Engineer: Which surface of the target does this nanobody cover?

Analyst: A mostly helical one, mixing aliphatic side chains with polar and charged groups. It belongs to the PTS-dependent dihydroxyacetone kinase operon regulator, a sigma-54 dependent transcriptional regulator from Enterobacteriaceae. Every structure and effect on binding here comes from computation, with nothing measured.

Engineer: The target sequence is: MIYLNICFTEQATDDVSATRLSTSLSFAEVEKEAIINAAQVTGGRIQEMSALLGIGRTTLWRKMKQHGIDAGQFKRRV

The starting nanobody is: QVQLQESGGGLVQAGESLRLSCAASGGTARIYREGWFRQAPGKEREFVASIEAADGETYAMDFVKGRFTISRDNSKNTLYLQMNSLKPEDTAVYYCAALALYYSGGRDRVPMYWGQGTQVTVSS

The two are predicted to dock like this:
């Protein structure tokens, strides 16, 4: 299934899991992956992640907490 | 898979303008956000600006606001970065990037795709 927008209404579990759940879990998995990818490419800098994903800083912070994502884990040092 | 190709880089003098292009191909209907990053020698890659494919909403970092404008031509699947009032500090390799929706392994994925980069050099 191909989506032009990030809004998903279809629910599914991962194919390696014995239990499949609602579309809200599939949406949550996509959201988490998008945040993680944004964090990787920005070094976890919240303002850049917020701009890249097109969501506000407060909303991003809340979603990161919900998904257990720590921006500090994506820092890259020379 | 989505493929991205940048063009339009070059050598310019401070105060001049350039427009970068990023042509997308290979299943581009899956792209939901596109953006520009840049990497100066010896520095980390940094985010510049992004645009949502569906509604055209744009964001740009404060260090380029008022000088750079991101835009997209959906009929050509091409992303643009108009760079005005260029400064030597803008010297970098500029990369086009896209977040795309992709179904694989029984789940939806959001891989990020990158172009090869185009060099922009601003001399004083």
């Amino acid at each position: 299934m191909i989506y032009l927008n990030i809004c998903f209404t279809e629910q599914a579990t991962d194919d390696v899991s014995a239990t499949r759940l609602s579309t809200s879990l599939s949406f949550a998995e996509v959201e988490k992956e998008a945040i993680i990818n944004a964090a990787q490419v920005t070094g976890g800098r919240i303002q850049e992640m917020s701009a890249l994903l097109g969501i506000g800083r407060t909303t991003l912070w809340r979603k990161m907490k919900q998904h257990g994502i720590d921006a500090g884990q994506f820092k890259r040092r020379v | 898979q989505v493929q991205l190709q940048e063009s339009g880089g070059g050598l310019v003098q401070a105060g001049e303008s350039l427009r970068l292009s990023c042509a997308a191909s290979g299943g581009t209907a899956r792209i939901y956000r596109e953006g520009w990053f840049r990497q100066a020698p010896g520095k980390e890659r940094e985010f510049v600006a992004s645009i949502e494919a569906a509604d055209g909403e744009t964001y740009a970092m404060d260090f380029v606001k008022g000088r750079f404008t991101i835009s997209r031509d959906n009929s050509k699947n091409t992303l643009y970065l108009q760079m005005n009032s260029l400064k030597p500090e803008d010297t970098a390799v500029y990369y086009c990037a896209a977040l795309a929706l992709y179904y694989s392994g029984g789940r939806d994925r959001v891989p990020m795709y990158w172009g090869q980069g185009t060099q922009v050099t601003v001399s004083s």

Numbering runs sequentially along each chain, with no antibody scheme. Substitutions are always in the binder, and each mutant is compared with the working design, the best so far. Is E52N, in CDR2, predicted to compromise binding?

Analyst: No, it's a predicted improvement, and it becomes the working design. The starting nanobody has no reliable placement on the target, so there are no earlier contacts to compare, and N52 holds no consistent contact itself. Removing a negative charge may help, but the contacts don't reveal why.

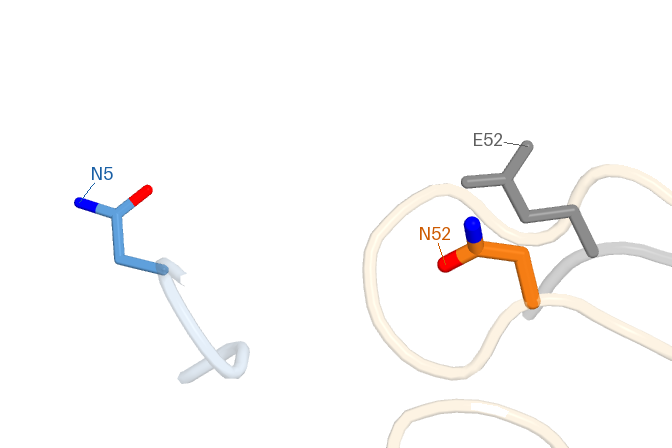
E52N near target N5, with the old side chain gray, the new one orange and target residues blue. In every panel, a dashed line is a polar contact in that particular model; a bond that most other predictions lack is treated as absent in the text.

Engineer: Tag the R30I mutant, in CDR1, as better, worse or a tie.

Analyst: Worse, by prediction. R30 has no persistent partner, whereas I30 rests against target M1, and binder Y32 picks up target L4 and L53. Those additions don't explain the decline, and they show that extra hydrophobic contact need not make a better design.

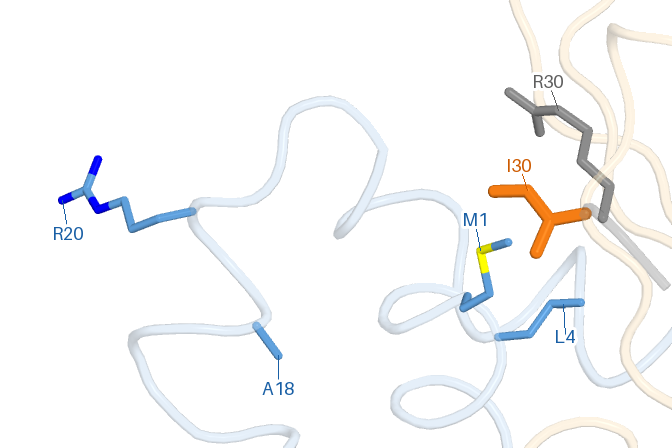
R30I with target M1, L4, A18 and R20.

Engineer: Is R33I, also in CDR1, likely to gain or lose affinity?

Analyst: It's expected to lose affinity. R33 hydrogen-bonds to the backbone of target A51 and L52 while lying against target L52 and L53. With isoleucine, the binder can't be placed with confidence. Arginine offers a long aliphatic stem ending in hydrogen-bond donors, and isoleucine plausibly falls short on both reach and polarity.

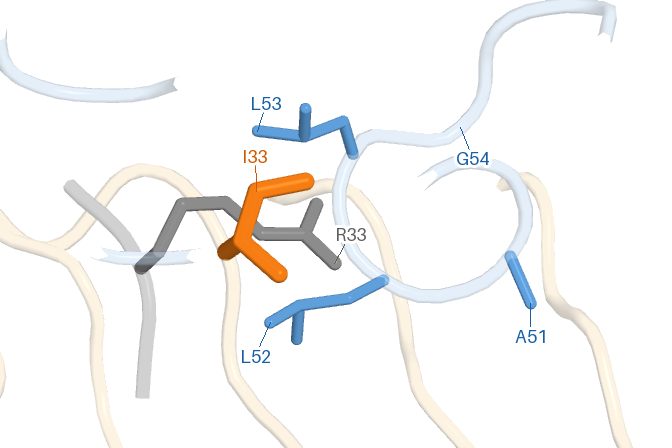
R33I with target A51, L52, L53 and G54.

Engineer: Is modelled binding enhanced by R109Y, in CDR3?

Analyst: No, it's diminished in the model. R109 lies against target E33, and with tyrosine the docking becomes uncertain. A flexible, positive side chain probably suits that acidic neighbor better than a neutral ring does.

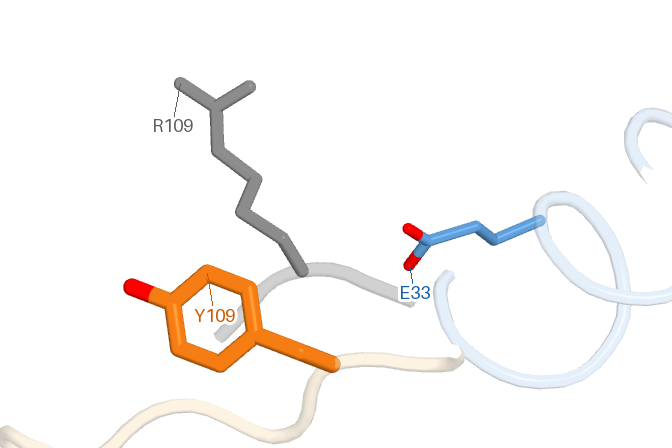
R109Y with target E33.

Engineer: True or false: I31V/R33K, both in CDR1, would favor binding.

Analyst: False; it's predicted to disfavor binding strongly, and no dependable pose remains. I31 has no lasting contact to lose, while R33 has its hold on target A51, L52 and L53. Lysine keeps the charge but lacks arginine's broad hydrogen-bonding head. That makes R33K the likelier cause, though the paired substitutions can't be separated.

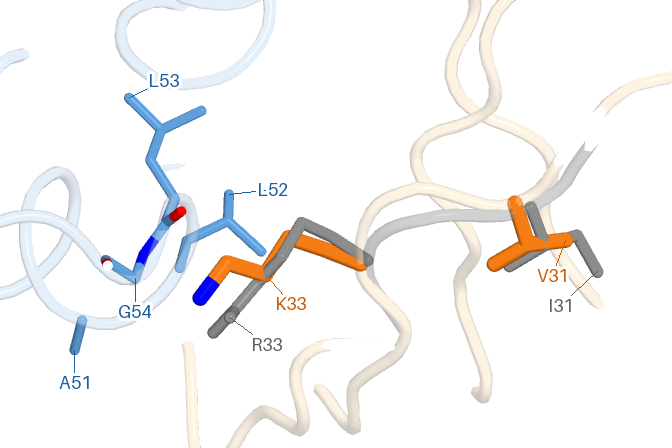
I31V/R33K laid onto the earlier design's pose, with target A51, L52, L53 and G54.

Engineer: Does L101I, in CDR3, compromise binding?

Analyst: Yes, the prediction is that it does. L101 touches target I6, and I101 keeps no regular contact. Binder R107 gains a salt bridge to target E29, yet the mutant still falls behind. Isoleucine is as hydrophobic as leucine, so its branching nearer the backbone may be what fits poorly.

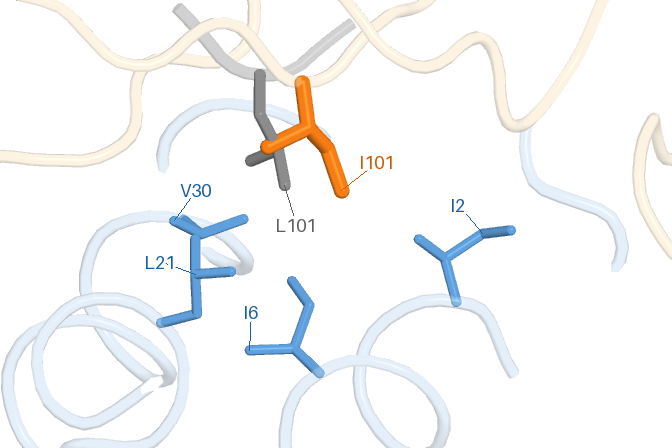
L101I with target I2, I6, L21 and V30.

Engineer: Y32F/P111S changes CDR1 and CDR3 together. Better, worse or a tie?

Analyst: Far better in the prediction, so both substitutions enter the working design. Y32 sits against target I6, whereas F32 settles on target C7 and A34. Position 111 only grazes target N37, as proline or serine. Nearby, though, binder L99 now meets N37, and the backbone of binder M112 hydrogen-bonds to it.

Dropping the hydroxyl may suit the ring to a nonpolar spot, and replacing proline may free the CDR3 backbone. Neither substitution can take the credit alone.

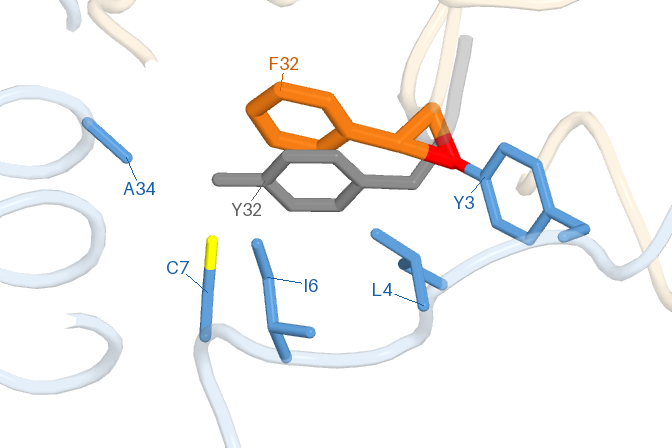
Y32F with target Y3, L4, I6, C7 and A34.

Engineer: Would you expect L99F/S111P, both in CDR3, to gain or lose affinity?

Analyst: I'd expect a loss. F99 extends beyond leucine's contact with target N37 to reach A38, L52 and L53, while the restored proline still only brushes N37. But binder F32 leaves target A34, binder M112 loses its backbone hydrogen bond to N37, and binder R45, in the framework, approaches the like-charged target R76. The larger ring, the stiffer backbone or both may disturb the fit.

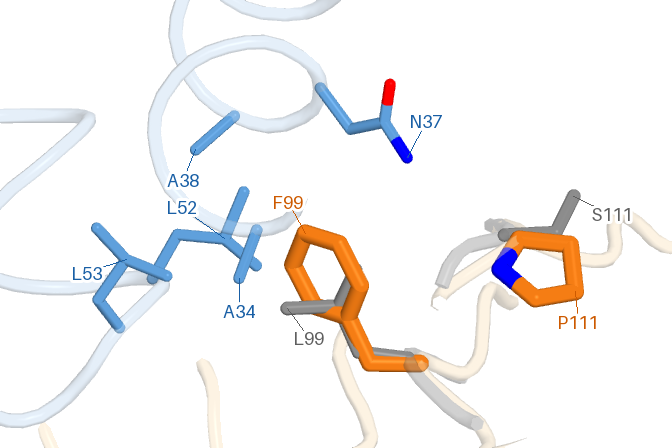
L99F/S111P with target A34, N37, A38, L52 and L53.

Engineer: Does V110Q, in CDR3, enhance predicted binding?

Analyst: No, predicted binding is greatly diminished. V110 nestles against target V30, E33 and A34, and its backbone hydrogen-bonds to E33 and N37. Glutamine keeps those bonds and the A34 contact, and even adds a hydrogen bond to N37, but it gives up the packing on V30 and E33.

Elsewhere, binder F32 loses target A34, binder L99 and M112 lose their contact and backbone bond with N37, and binder R45 nears target R76. A compact hydrophobic side chain here seems to seat the surrounding interface.

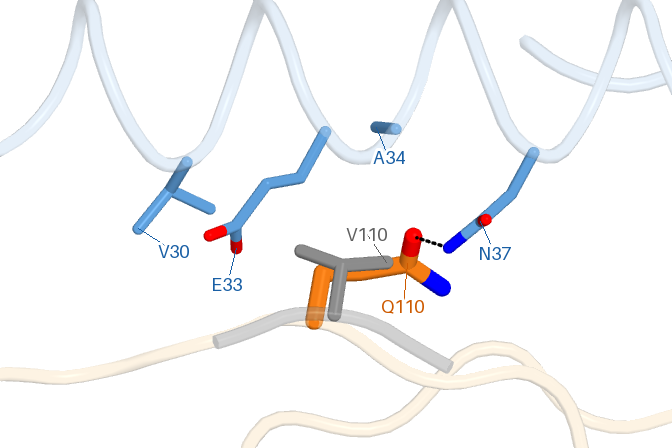
V110Q with target V30, E33, A34 and N37.

Engineer: True or false: A54F, in CDR2, would favor binding.

Analyst: False; computed binding is about the same, so A54 stays. Alanine touches target Y3, while phenylalanine finds no stable partner. The Y3 contact appears to be dispensable.

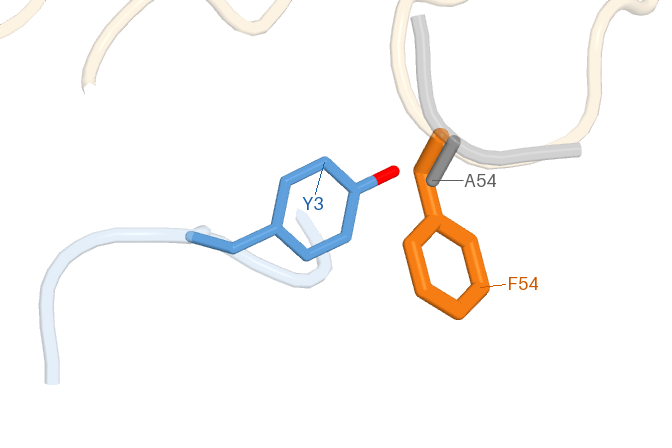
A54F with target Y3.

Engineer: Is Y59F, also in CDR2, expected to compromise binding?

Analyst: No, it roughly matches the working design in the prediction and isn't adopted. Y59 leans on target A51, and F59 on both A51 and G54. The tyrosine hydroxyl apparently contributes little.

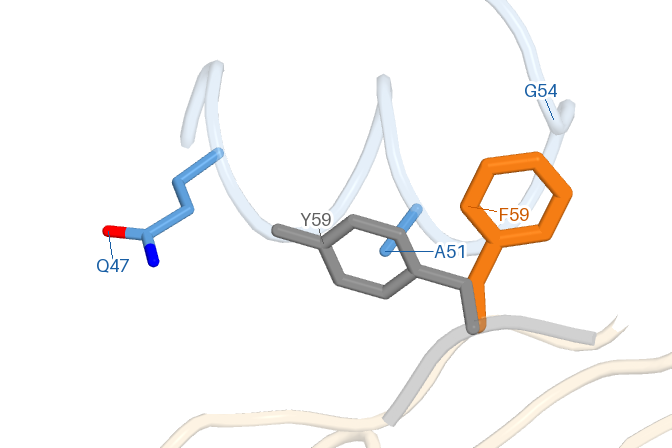
Y59F with target Q47, A51 and G54.

Engineer: How would you tag R109P, in CDR3: better, worse or a tie?

Analyst: Far worse, as modelled. In the working design, R109 both lies against target E33 and forms a salt bridge with it. Proline hardly reaches E33, and the binder shifts, with its F32 moving from target A34 to V30 and its L99 meeting A34. As with tyrosine, losing the positive charge is a plausible cause, and proline may also distort the loop next to binder V110.

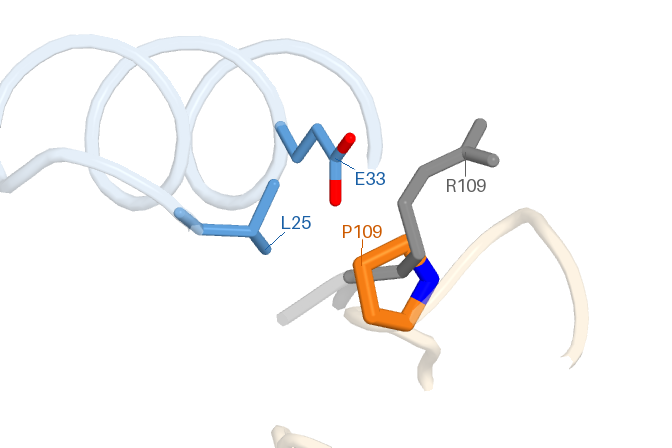
R109P, with the old binder laid onto the new pose and target L25 and E33 drawn.

Engineer: Assess I31R/A54I, spanning CDR1 and CDR2. Is a gain or a loss of affinity likely?

Analyst: Likely neither; predicted affinity holds, and the working design stays as it is. I31 skims target Y3 and A54 rests on it, while neither replacement keeps a steady contact. This again suggests that little depends on that edge of the interface.

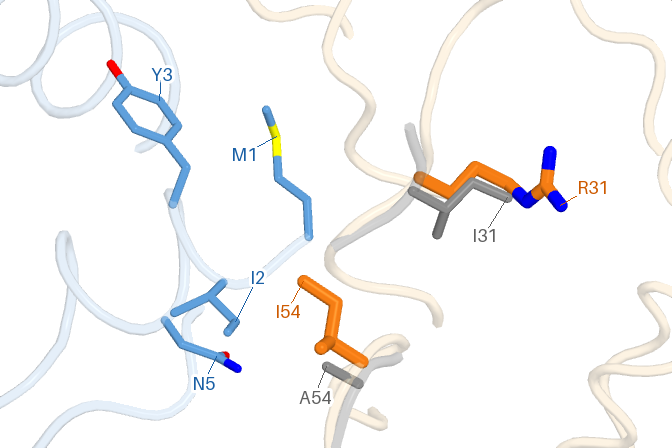
I31R/A54I with target M1, I2, Y3 and N5.

Engineer: Is computed binding enhanced by N52R, in CDR2?

Analyst: No, it's essentially unaltered in the model, so N52 remains. Asparagine has only a glancing contact with target N5. Arginine hydrogen-bonds to the backbone of target G54, but binder R33 loses its bond to the backbone of target L52, so the changes may cancel. With neutral and positive residues both tolerated, the original glutamate's negative charge may be the liability.

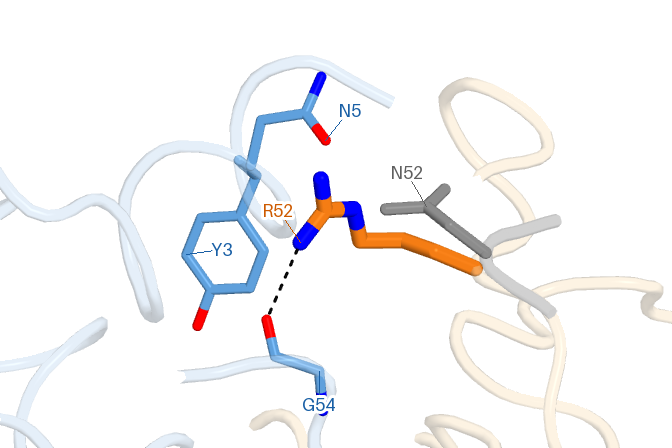
N52R with target Y3, N5 and G54.

Engineer: True or false: Y59S, in CDR2, would favor binding.

Analyst: True, according to the prediction, and it joins the working design. Serine still touches target A51, as tyrosine does, and binder S50 gains a hydrogen bond to the backbone of target L52. Since phenylalanine makes little difference here, the benefit probably comes from removing the ring, which may let CDR2 settle closer.

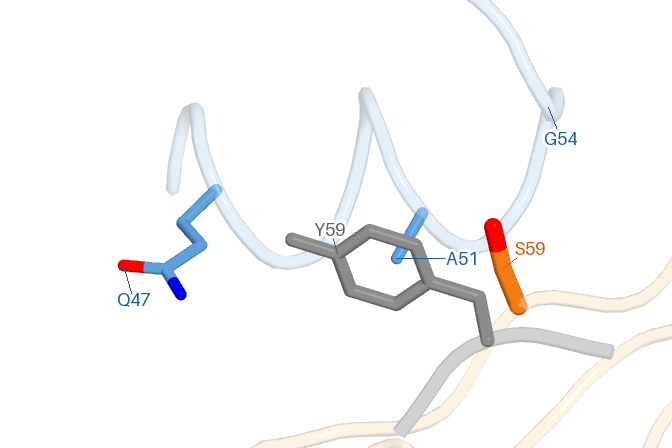
Y59S with target Q47, A51 and G54.

Engineer: Does R30S/M112F, in CDR1 and CDR3, compromise binding?

Analyst: Yes, it's predicted to. Position 30 has no consistent contact either way. M112 lies on target V41 and hydrogen-bonds through its backbone to N37. F112 touches target N37, V41 and L52 but lacks that bond. The pose moves, and binder S59 gains a hydrogen bond to the backbone of target A51. The rigid ring may displace CDR3, but R30S could contribute, especially as R30I also fares worse.

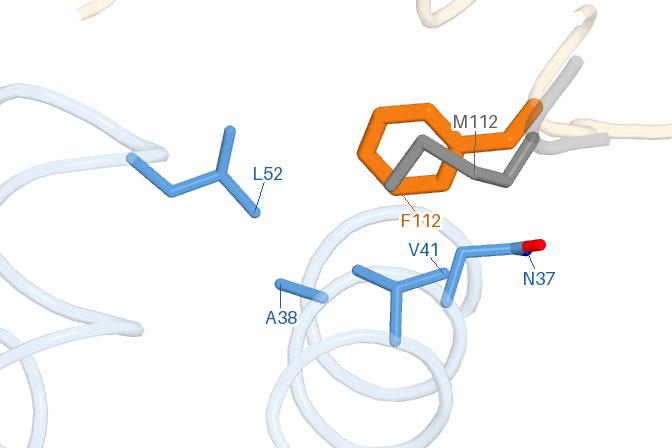
M112F with target N37, A38, V41 and L52.

Engineer: Which design comes out best overall?

Analyst: The one carrying Y32F/E52N/Y59S/P111S. It's predicted to bind far better than the start, with a confidently modelled interface.

Its sequence is: QVQLQESGGGLVQAGESLRLSCAASGGTARIFREGWFRQAPGKEREFVASINAADGETSAMDFVKGRFTISRDNSKNTLYLQMNSLKPEDTAVYYCAALALYYSGGRDRVSMYWGQGTQVTVSS

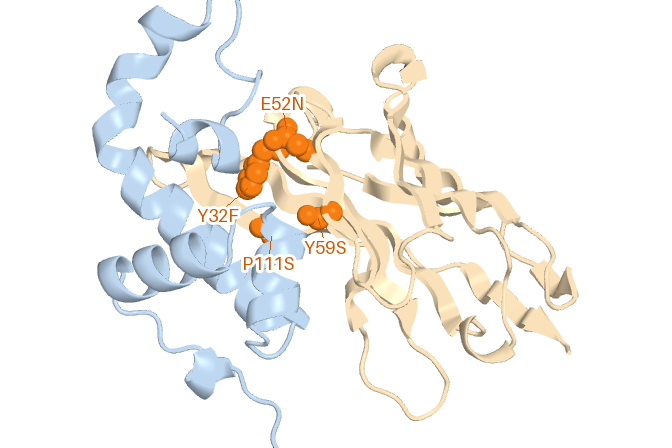
The whole final complex, with the target pale blue, the binder pale orange and side chains that differ from the start as orange spheres.

Engineer: So what does this target want from a binder?

Analyst: The predictions favor a hold on two neighboring patches. Along the target helix from E29 to V41, binder R107 and R109 supply positive charge for the glutamates E29 and E33. A compact, nonpolar V110 fits against target V30, E33 and A34, with binder F32 also on A34. The backbones of binder V110 and M112 hydrogen-bond to target N37, which binder L99 also touches.

Around target A51 and L52, the predictions favor hydrogen bonds to the backbone from binder R33 and S50, with a small serine at 59. The binder's framework completes the cover: F37 and W114 lie on target V41, F47 and M61 meet target E48, and E44 forms a salt bridge with target R45.

They disfavor replacing R33 or R109, putting glutamine at 110 or isoleucine at 30 or 101, and keeping glutamate at 52. Aromatic rings at 99 and 112 are suspect too, though each appears only alongside another substitution. Positions 31 and 54 look tolerant. Throughout, the modelled interface does better preserving its backbone hydrogen bonds and close fit than adding bulk for more contact.